Substitutions in a minibinder against an HSF-type DNA-binding domain

The starting design is an 84-residue, three-helix minibinder modelled against an HSF-type DNA-binding domain-containing protein from rosids, possibly just one domain of it. Every structure and outcome here is computed, and none is measured.

Starting design: SEEAENLALLASFGAALSRFYYVVDSGDASLEELKRAFDIASMVYEYLEKAAEKGNELAKSYASILSKKIEDLRSLIEEKERQQ

Target: MAQRSVPAPFLRKTYQLVDDPITDEVISWNENGTSFVVWKTADFAKDLLPTYFKHNNFSSFIRQLNTYVSDH

Here is the predicted structure of the unmutated complex.
């Protein structure tokens, strides 16, 4: 049974990616930390997604996020 | 539009959840980190509840999940405060 990693690994990687000041020009928290903001979608998909996840597609990242939050 | 609303809901819910798991999975989060995660989750919960009241089913589902995480955080905070 192949699967998606449990929500904790994917979501923990997402936290680390967003919180890293080196990536702030591309993706960061909003002012209160209550949301992600993707400033440069193309750069996020091209440069960051392959590094942290195994793909380079923004829509796939959104679907992945939806899947993990829906699965627990 | 509904599509834009749902994306904003996901971004906020994802932010609260990613912080929750980051803090909880470490096993040694400080009281300050736990309280920040609680405050952020609480703010996101209010946003989700407002959308759920307007009939957004996705927000209703997200709010239900997040309320349980908020309870978990409250318990952890109370336990850590008692360990003087």
């Amino acid at each position: 049974m192949a699967q998606r990693s449990v929500p904790a690994p994917f979501l923990r990687k997402t936290y680390q990616l967003v919180d890293d000041p080196i990536t702030d020009e591309v993706i960061s928290w909003n002012e209160n930390g209550t949301s992600f903001v993707v400033w440069k979608t193309a750069d996020f998909a091209k440069d960051l997604l392959p590094t942290y996840f195994k793909h380079n597609n923004f829509s796939s990242f959104i679907r992945q996020l939806n899947t993990y939050v829906s699965d627990h | 539009s509904e599509e834009a609303e749902n994306l904003a809901l996901l971004a906020s819910f994802g932010a609260a959840l990613s912080r929750f798991y980051y803090v909880v999975d470490s096993g040694d989060a400080s009281l300050e980190e736990l309280k920040r995660a609680f405050d952020i989750a609480s703010m996101v919960y209010e946003y989700l509840e407002k959308a759920a009241e307007k009939g957004n089913e996705l927000a209703k589902s997200y709010a239900s999940i997040l309320s349980k995480k908020i309870e978990d955080l409250r318990s952890l905070i109370e336990e850590k405060e008692r360990q003087q």

Helix 1 makes most of the interface. Its Ala15 sits against target Trp29, Ser35 and Phe36, its Ser18, Arg19 and Tyr22 gather around target Tyr15, and its Asp25 forms a salt bridge with target Arg12. Helix 2 meets the target loop at Gly33 and Thr34, while Tyr62 of helix 3 reaches target Asn66 and Val69.

Q: Is the target predicted to be bound less tightly after A11L?

A: No, more tightly. In helix 1, Ala11 only grazes target Ser35 and Phe36, whereas leucine rests against Phe36 and forms a backbone-to-backbone hydrogen bond with it. The larger hydrophobic side chain may steady the helix beside this target strand. A11L is carried forward.

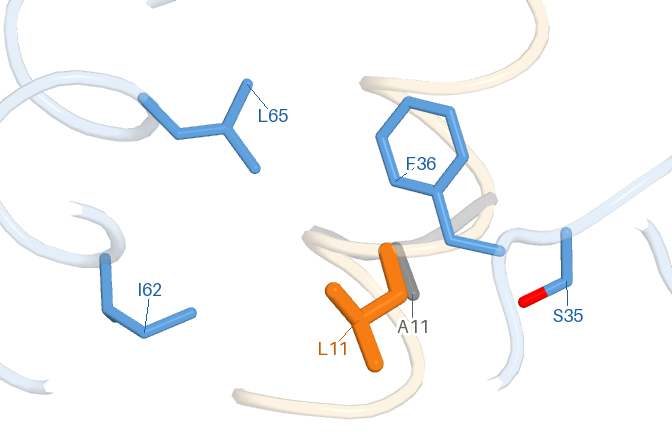
A11L is shown with the old side chain in gray, the new one in orange, and target Ser35, Phe36, Ile62 and Leu65 in blue. Dashes in these pictures mark polar contacts in a single prediction; the text counts only contacts that most of the models share.

Q: What would you expect Y21S to do to binding strength?

A: Probably nothing. Tyr21 in helix 1 contacts target Pro7, Leu11 and His72, and serine retains only the leucine contact. The ring appears dispensable, but removing it brings no gain, so tyrosine stays.

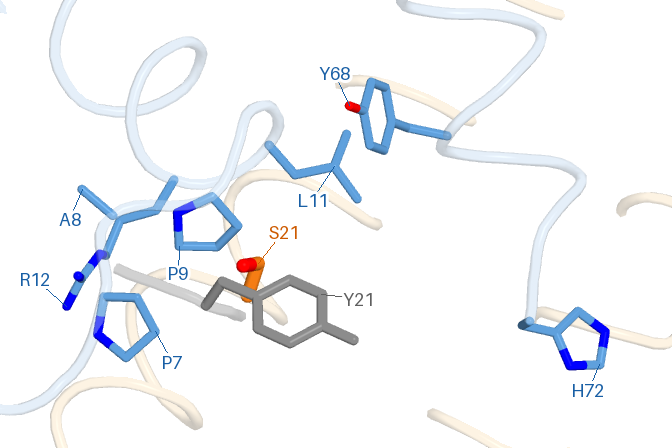
Y21S is shown near target Pro7, Leu11 and His72.

Q: Suppose K69M were present. Would the design be a poorer binder?

A: No, it is predicted to be about as good. Lys69 in helix 3 brushes target His72, and methionine finds no lasting partner. Nearby, target Val69 gains binder Tyr62 and Ile65 as neighbors but loses Leu17. The substitution is not kept.

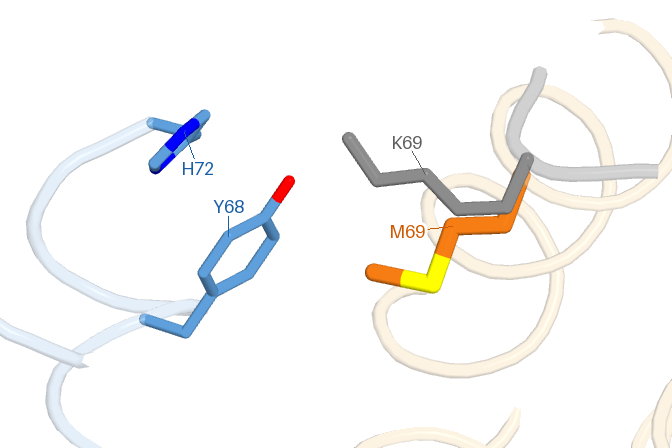
K69M is shown with target Tyr68 and His72.

Q: Will the target be held less tightly after D25S?

A: No, about equally tightly in the prediction. Serine gives up the salt bridge to target Arg12 for a faint contact, suggesting that this charge pair contributes little. Asp25 stays.

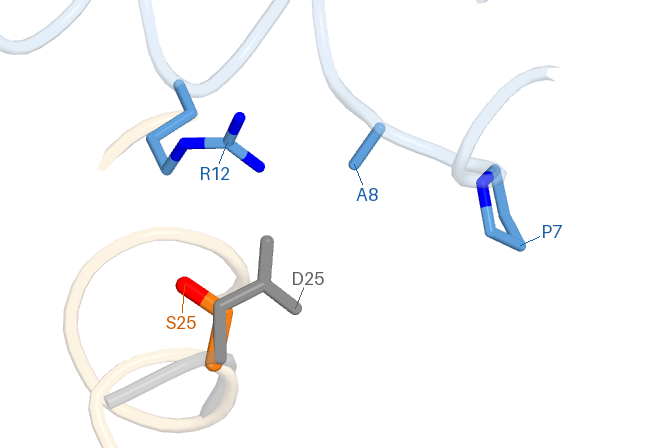
D25S is shown beside target Pro7, Ala8 and Arg12.

Q: What effect on binding, if any, is expected from A15L?

A: Probably a large weakening. Binder Ala15 fits against target Trp29, Ser35 and Phe36, and with leucine the binder cannot be placed reliably. The likely reason is too little room for more than a methyl group. Alanine stays.

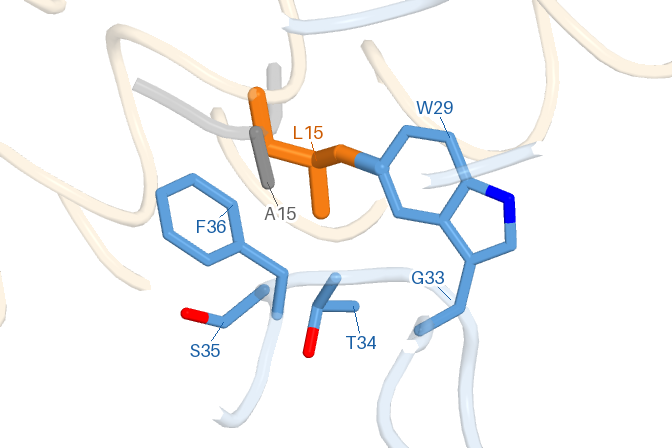
A15L is shown with target Trp29, Ser35 and Phe36.

Q: Would L7Y+F13Y+V44K make this a poorer binder?

A: Yes, a far poorer one by prediction, and it is discarded. Binder Leu7, Phe13 and Val44 lie against target Ile62, Val69 and Thr34, respectively, while the variant has no dependable bound arrangement. Hydroxyls and a charge may suit these packing sites badly, but no single substitution can be blamed.

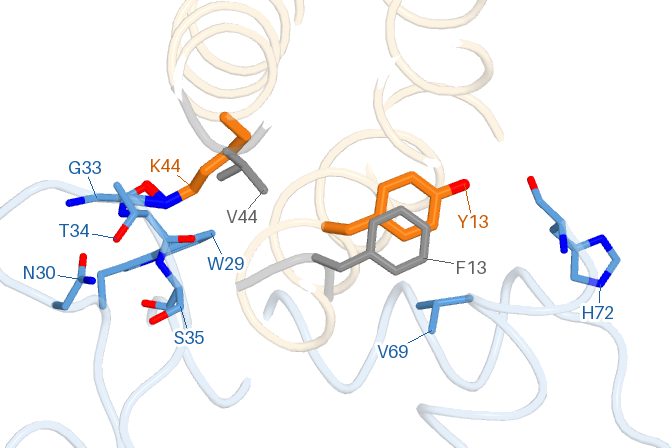
V44K and F13Y are shown with target Gly33, Thr34 and Val69.

Q: Will binding be looser after D25E?

A: No, it is computed to be about the same. The longer glutamate preserves the salt bridge to target Arg12 and also reaches target Ala8, without evident benefit. The best design so far still carries only A11L.

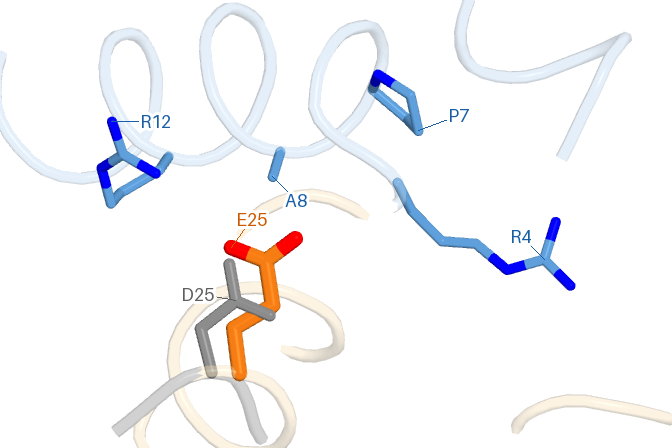
D25E is shown near target Pro7, Ala8 and Arg12.

Q: How would you expect L11R+G14P+Y22T to affect binding?

A: Probably weaken it greatly, so it is set aside. Beforehand, binder Leu11 holds target Phe36, Gly14 skims target Phe36 and Leu65, and Tyr22 covers target Arg12, Tyr15 and Gln16. Afterward, no convincing complex emerges. Proline may distort helix 1, arginine puts charge at a hydrophobic contact, and threonine offers less surface, but their effects cannot be separated.

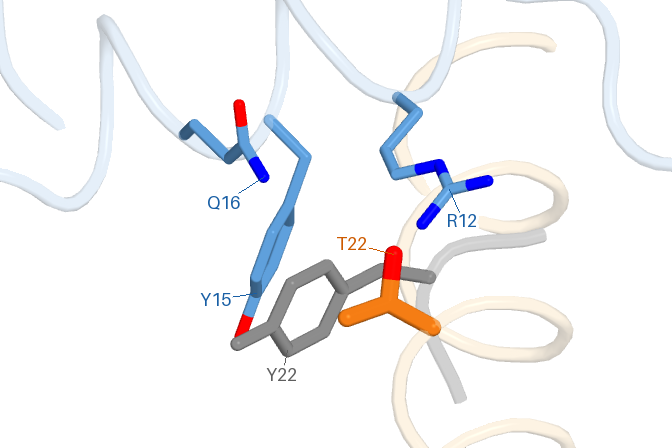
Y22T is shown with target Arg12, Tyr15 and Gln16.

Q: Suppose A15H were present. Would the binder be poorer?

A: Yes, it is predicted to be far poorer, and alanine stays. The variant has no trustworthy placement. Histidine's polar ring probably cannot fit where alanine meets target Trp29, Ser35 and Phe36, consistent with the leucine result.

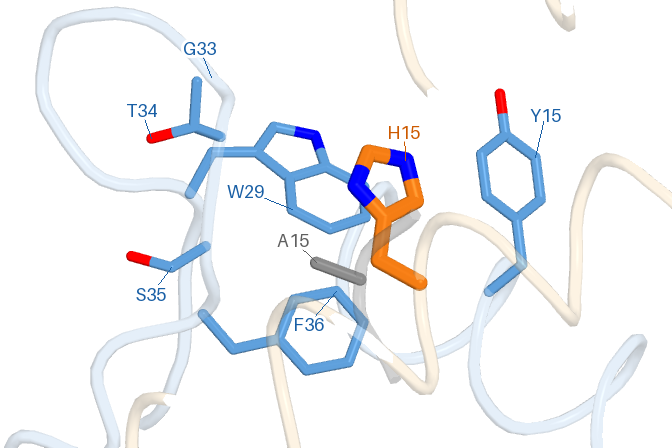
A15H is shown beside target Tyr15, Trp29 and Phe36.

Q: Will the target be bound less tightly after I65V?

A: No, more tightly, as modelled. Ile65 in helix 3 only skims target Val69, Ser70 and His72, while the smaller valine settles against Val69. Binder Tyr62 joins it there, Leu10 gains target Ile62, and Leu17 shifts from target Val69 to Tyr68. Binder Phe13 loses target Val69, and Asp25 loses its salt bridge. A closer fit of helix 3 may outweigh those losses. I65V joins A11L in the best design so far.

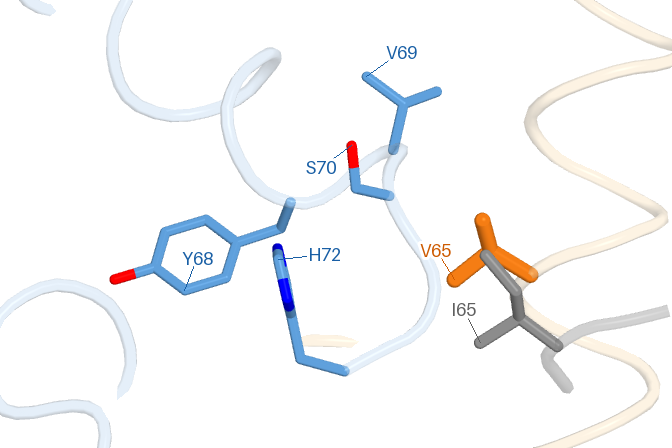
I65V is shown with target Tyr68, Val69, Ser70 and His72.

Q: What is A15F expected to do to binding strength?

A: Probably weaken it greatly. With a phenyl ring added where binder Ala15 meets target Trp29, Ser35 and Phe36, the binding mode becomes uncertain. Aliphatic, polar and aromatic replacements all fare alike, which points to size as the problem. Alanine is retained.

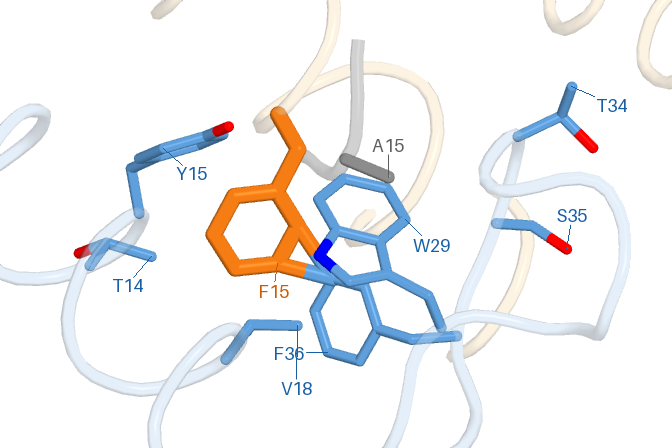
A15F is shown near target Tyr15, Trp29 and Phe36.

Q: With Y21M, would the design become a poorer binder?

A: No, its predicted binding is about as good as before. Methionine keeps target Leu11 but drops Ala8, while binder Ser18 and Tyr22 lose target Leu11 and Gln16, respectively. Position 21 again looks tolerant, and tyrosine stays.

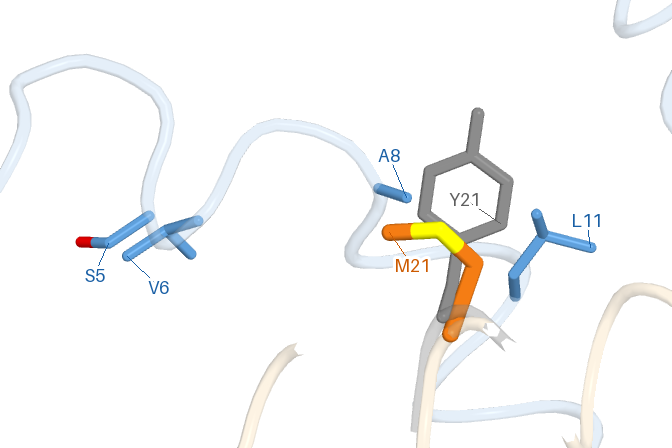
Y21M is shown with target Ala8 and Leu11.

Q: Will the target be held less tightly after S18L+V44Y+K68S?

A: Yes, far less tightly by prediction, so none is kept. Binder Ser18 nestles against target Leu11 and Tyr15, Val44 meets target Thr34, and Lys68 grazes target Asp71. The variant finds no reliable seat. Crowding at 18 or 44 is plausible, though neither is tested alone.

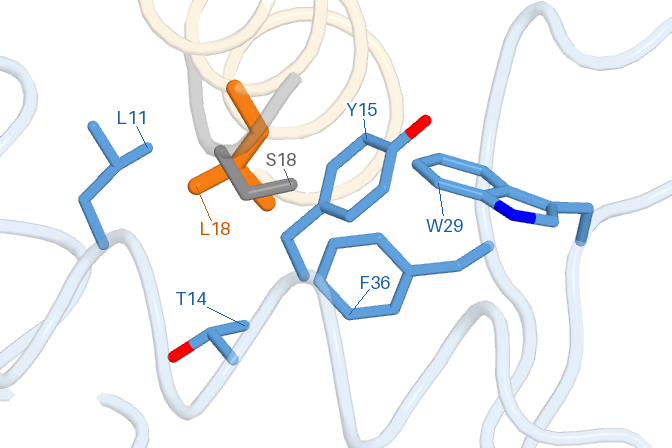
S18L is shown beside target Leu11, Thr14 and Tyr15.

Q: What would you expect L11A to do to binding?

A: Probably weaken it. Alanine still contacts target Phe36, but the backbone hydrogen bond disappears, supporting the idea that leucine helps position the backbone. Binder Leu10 also loses target Asn66, and new contacts from Phe13 to target Val69 and Ser18 to target Thr14 do not compensate. Leucine stays.

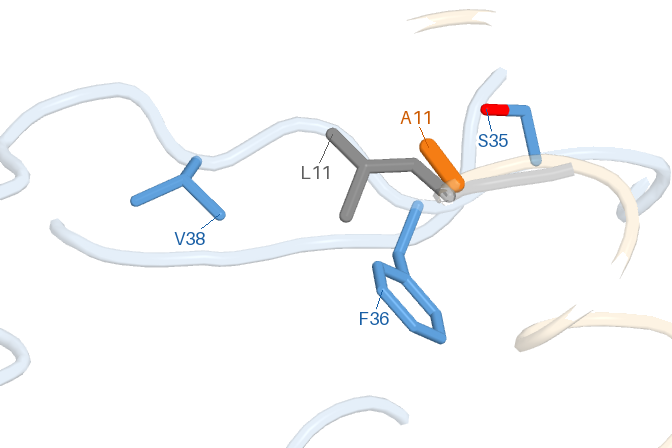
L11A is shown with target Ser35, Phe36 and Val38.

Q: Suppose K68E were present. Would binding suffer?

A: No, it is predicted to stay about the same. Lys68 in helix 3 scarcely reaches target Asp71, and glutamate makes no persistent contact, which may explain why reversing the charge matters so little. Lysine stays.

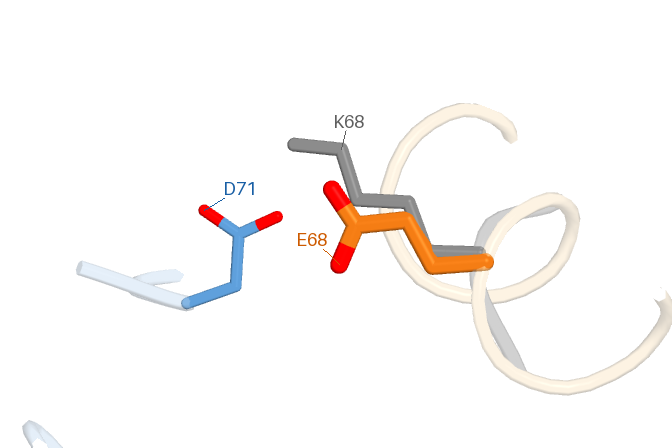
K68E is shown beside target Asp71.

Q: Will the target be bound less tightly after D25E+K54R+Y62A?

A: No, more tightly in the prediction. Binder Asp25, here hydrogen-bonded to the backbone of target Ala8, becomes a glutamate that touches target Pro7 and forms a salt bridge with Arg12. Position 54 in helix 2 has no stable target contact either way. Ala62 gives up tyrosine's hydrogen bond to target Asn66 but keeps Val69. Binder Phe13 regains target Val69, while Leu10 loses target Ile62 and Leu65. D25E alone makes little difference in an earlier background, so the source of the gain is unresolved. All three are carried forward.

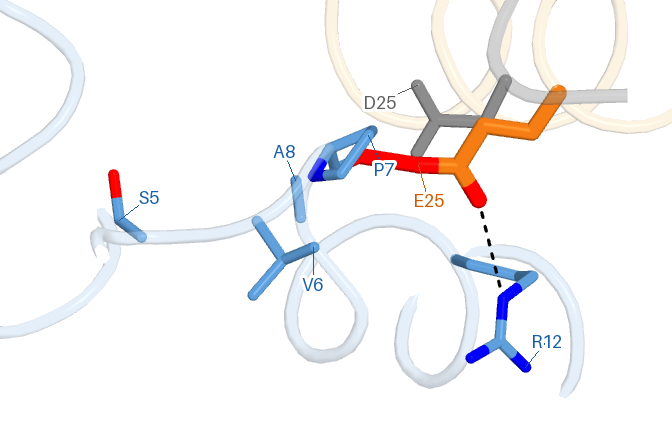
D25E is shown with target Pro7, Ala8 and Arg12.

Q: What effect on binding would you expect from L7F+F13P+L58F?

A: Probably a large weakening, and the variant is dropped. Binder Phe7 adds target Phe58 to its Ile62 contact, and binder Phe58 in helix 3 leans on target Val69, which leucine only grazes. However, Pro13 keeps target Val69 but loses Tyr68. Although binder Leu10 regains target Ile62, the backbone bond to target Phe36 disappears, Leu17 loses target Leu11, and Ala62 loses target Val69. Proline may disrupt helix 1, but it is not tested alone.

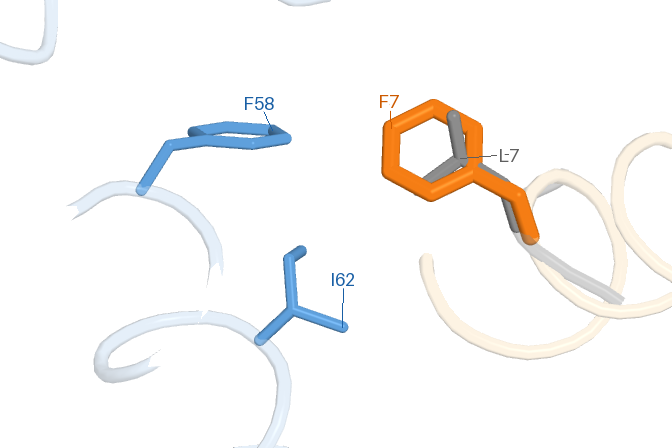
L7F is shown with target Phe58 and Ile62.

The best design overall carries A11L+D25E+K54R+Y62A+I65V. It has a confidently modelled interface and is predicted to bind far better than the start.

Final design: SEEAENLALLLSFGAALSRFYYVVESGDASLEELKRAFDIASMVYEYLEKAAERGNELAKSAASVLSKKIEDLRSLIEEKERQQ

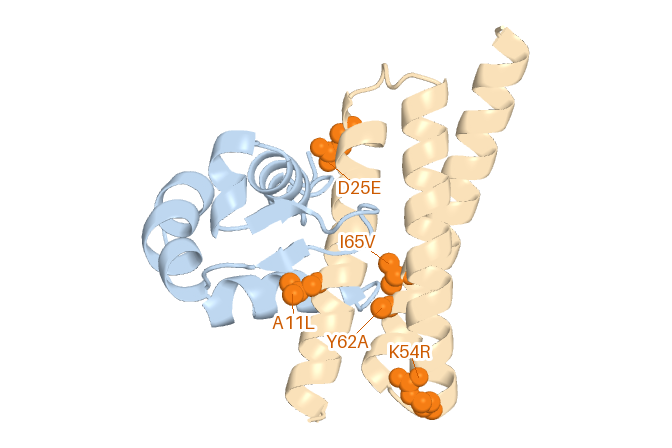
The final complex is shown with the target in pale blue, the binder in pale orange, and side chains that differ from the start as orange spheres.

For this target, the predictions favor an intact helix 1 with leucine at binder position 11, beside target Phe36, and a small alanine at 15, against target Trp29, Ser35 and Phe36. Hydrophobic side chains at binder positions 7, 10, 13 and 17 line the target helix that runs through Ile62 and Val69, and valine is favored over isoleucine at 65. Binder Ser18, Arg19 and Tyr22 surround target Tyr15, while Ile40, Met43 and Val44 cover target Thr34. Binder Glu25, Arg54 and Ala62 are supported only as a group, and positions 21, 25, 68 and 69 tolerate the single substitutions tried.

The predictions argue most clearly against bulk at binder position 15. Less certainly, since these changes come only in combinations, they discourage proline within helix 1, larger residues at 18 or 44, and added charge or polarity at the hydrophobic contacts.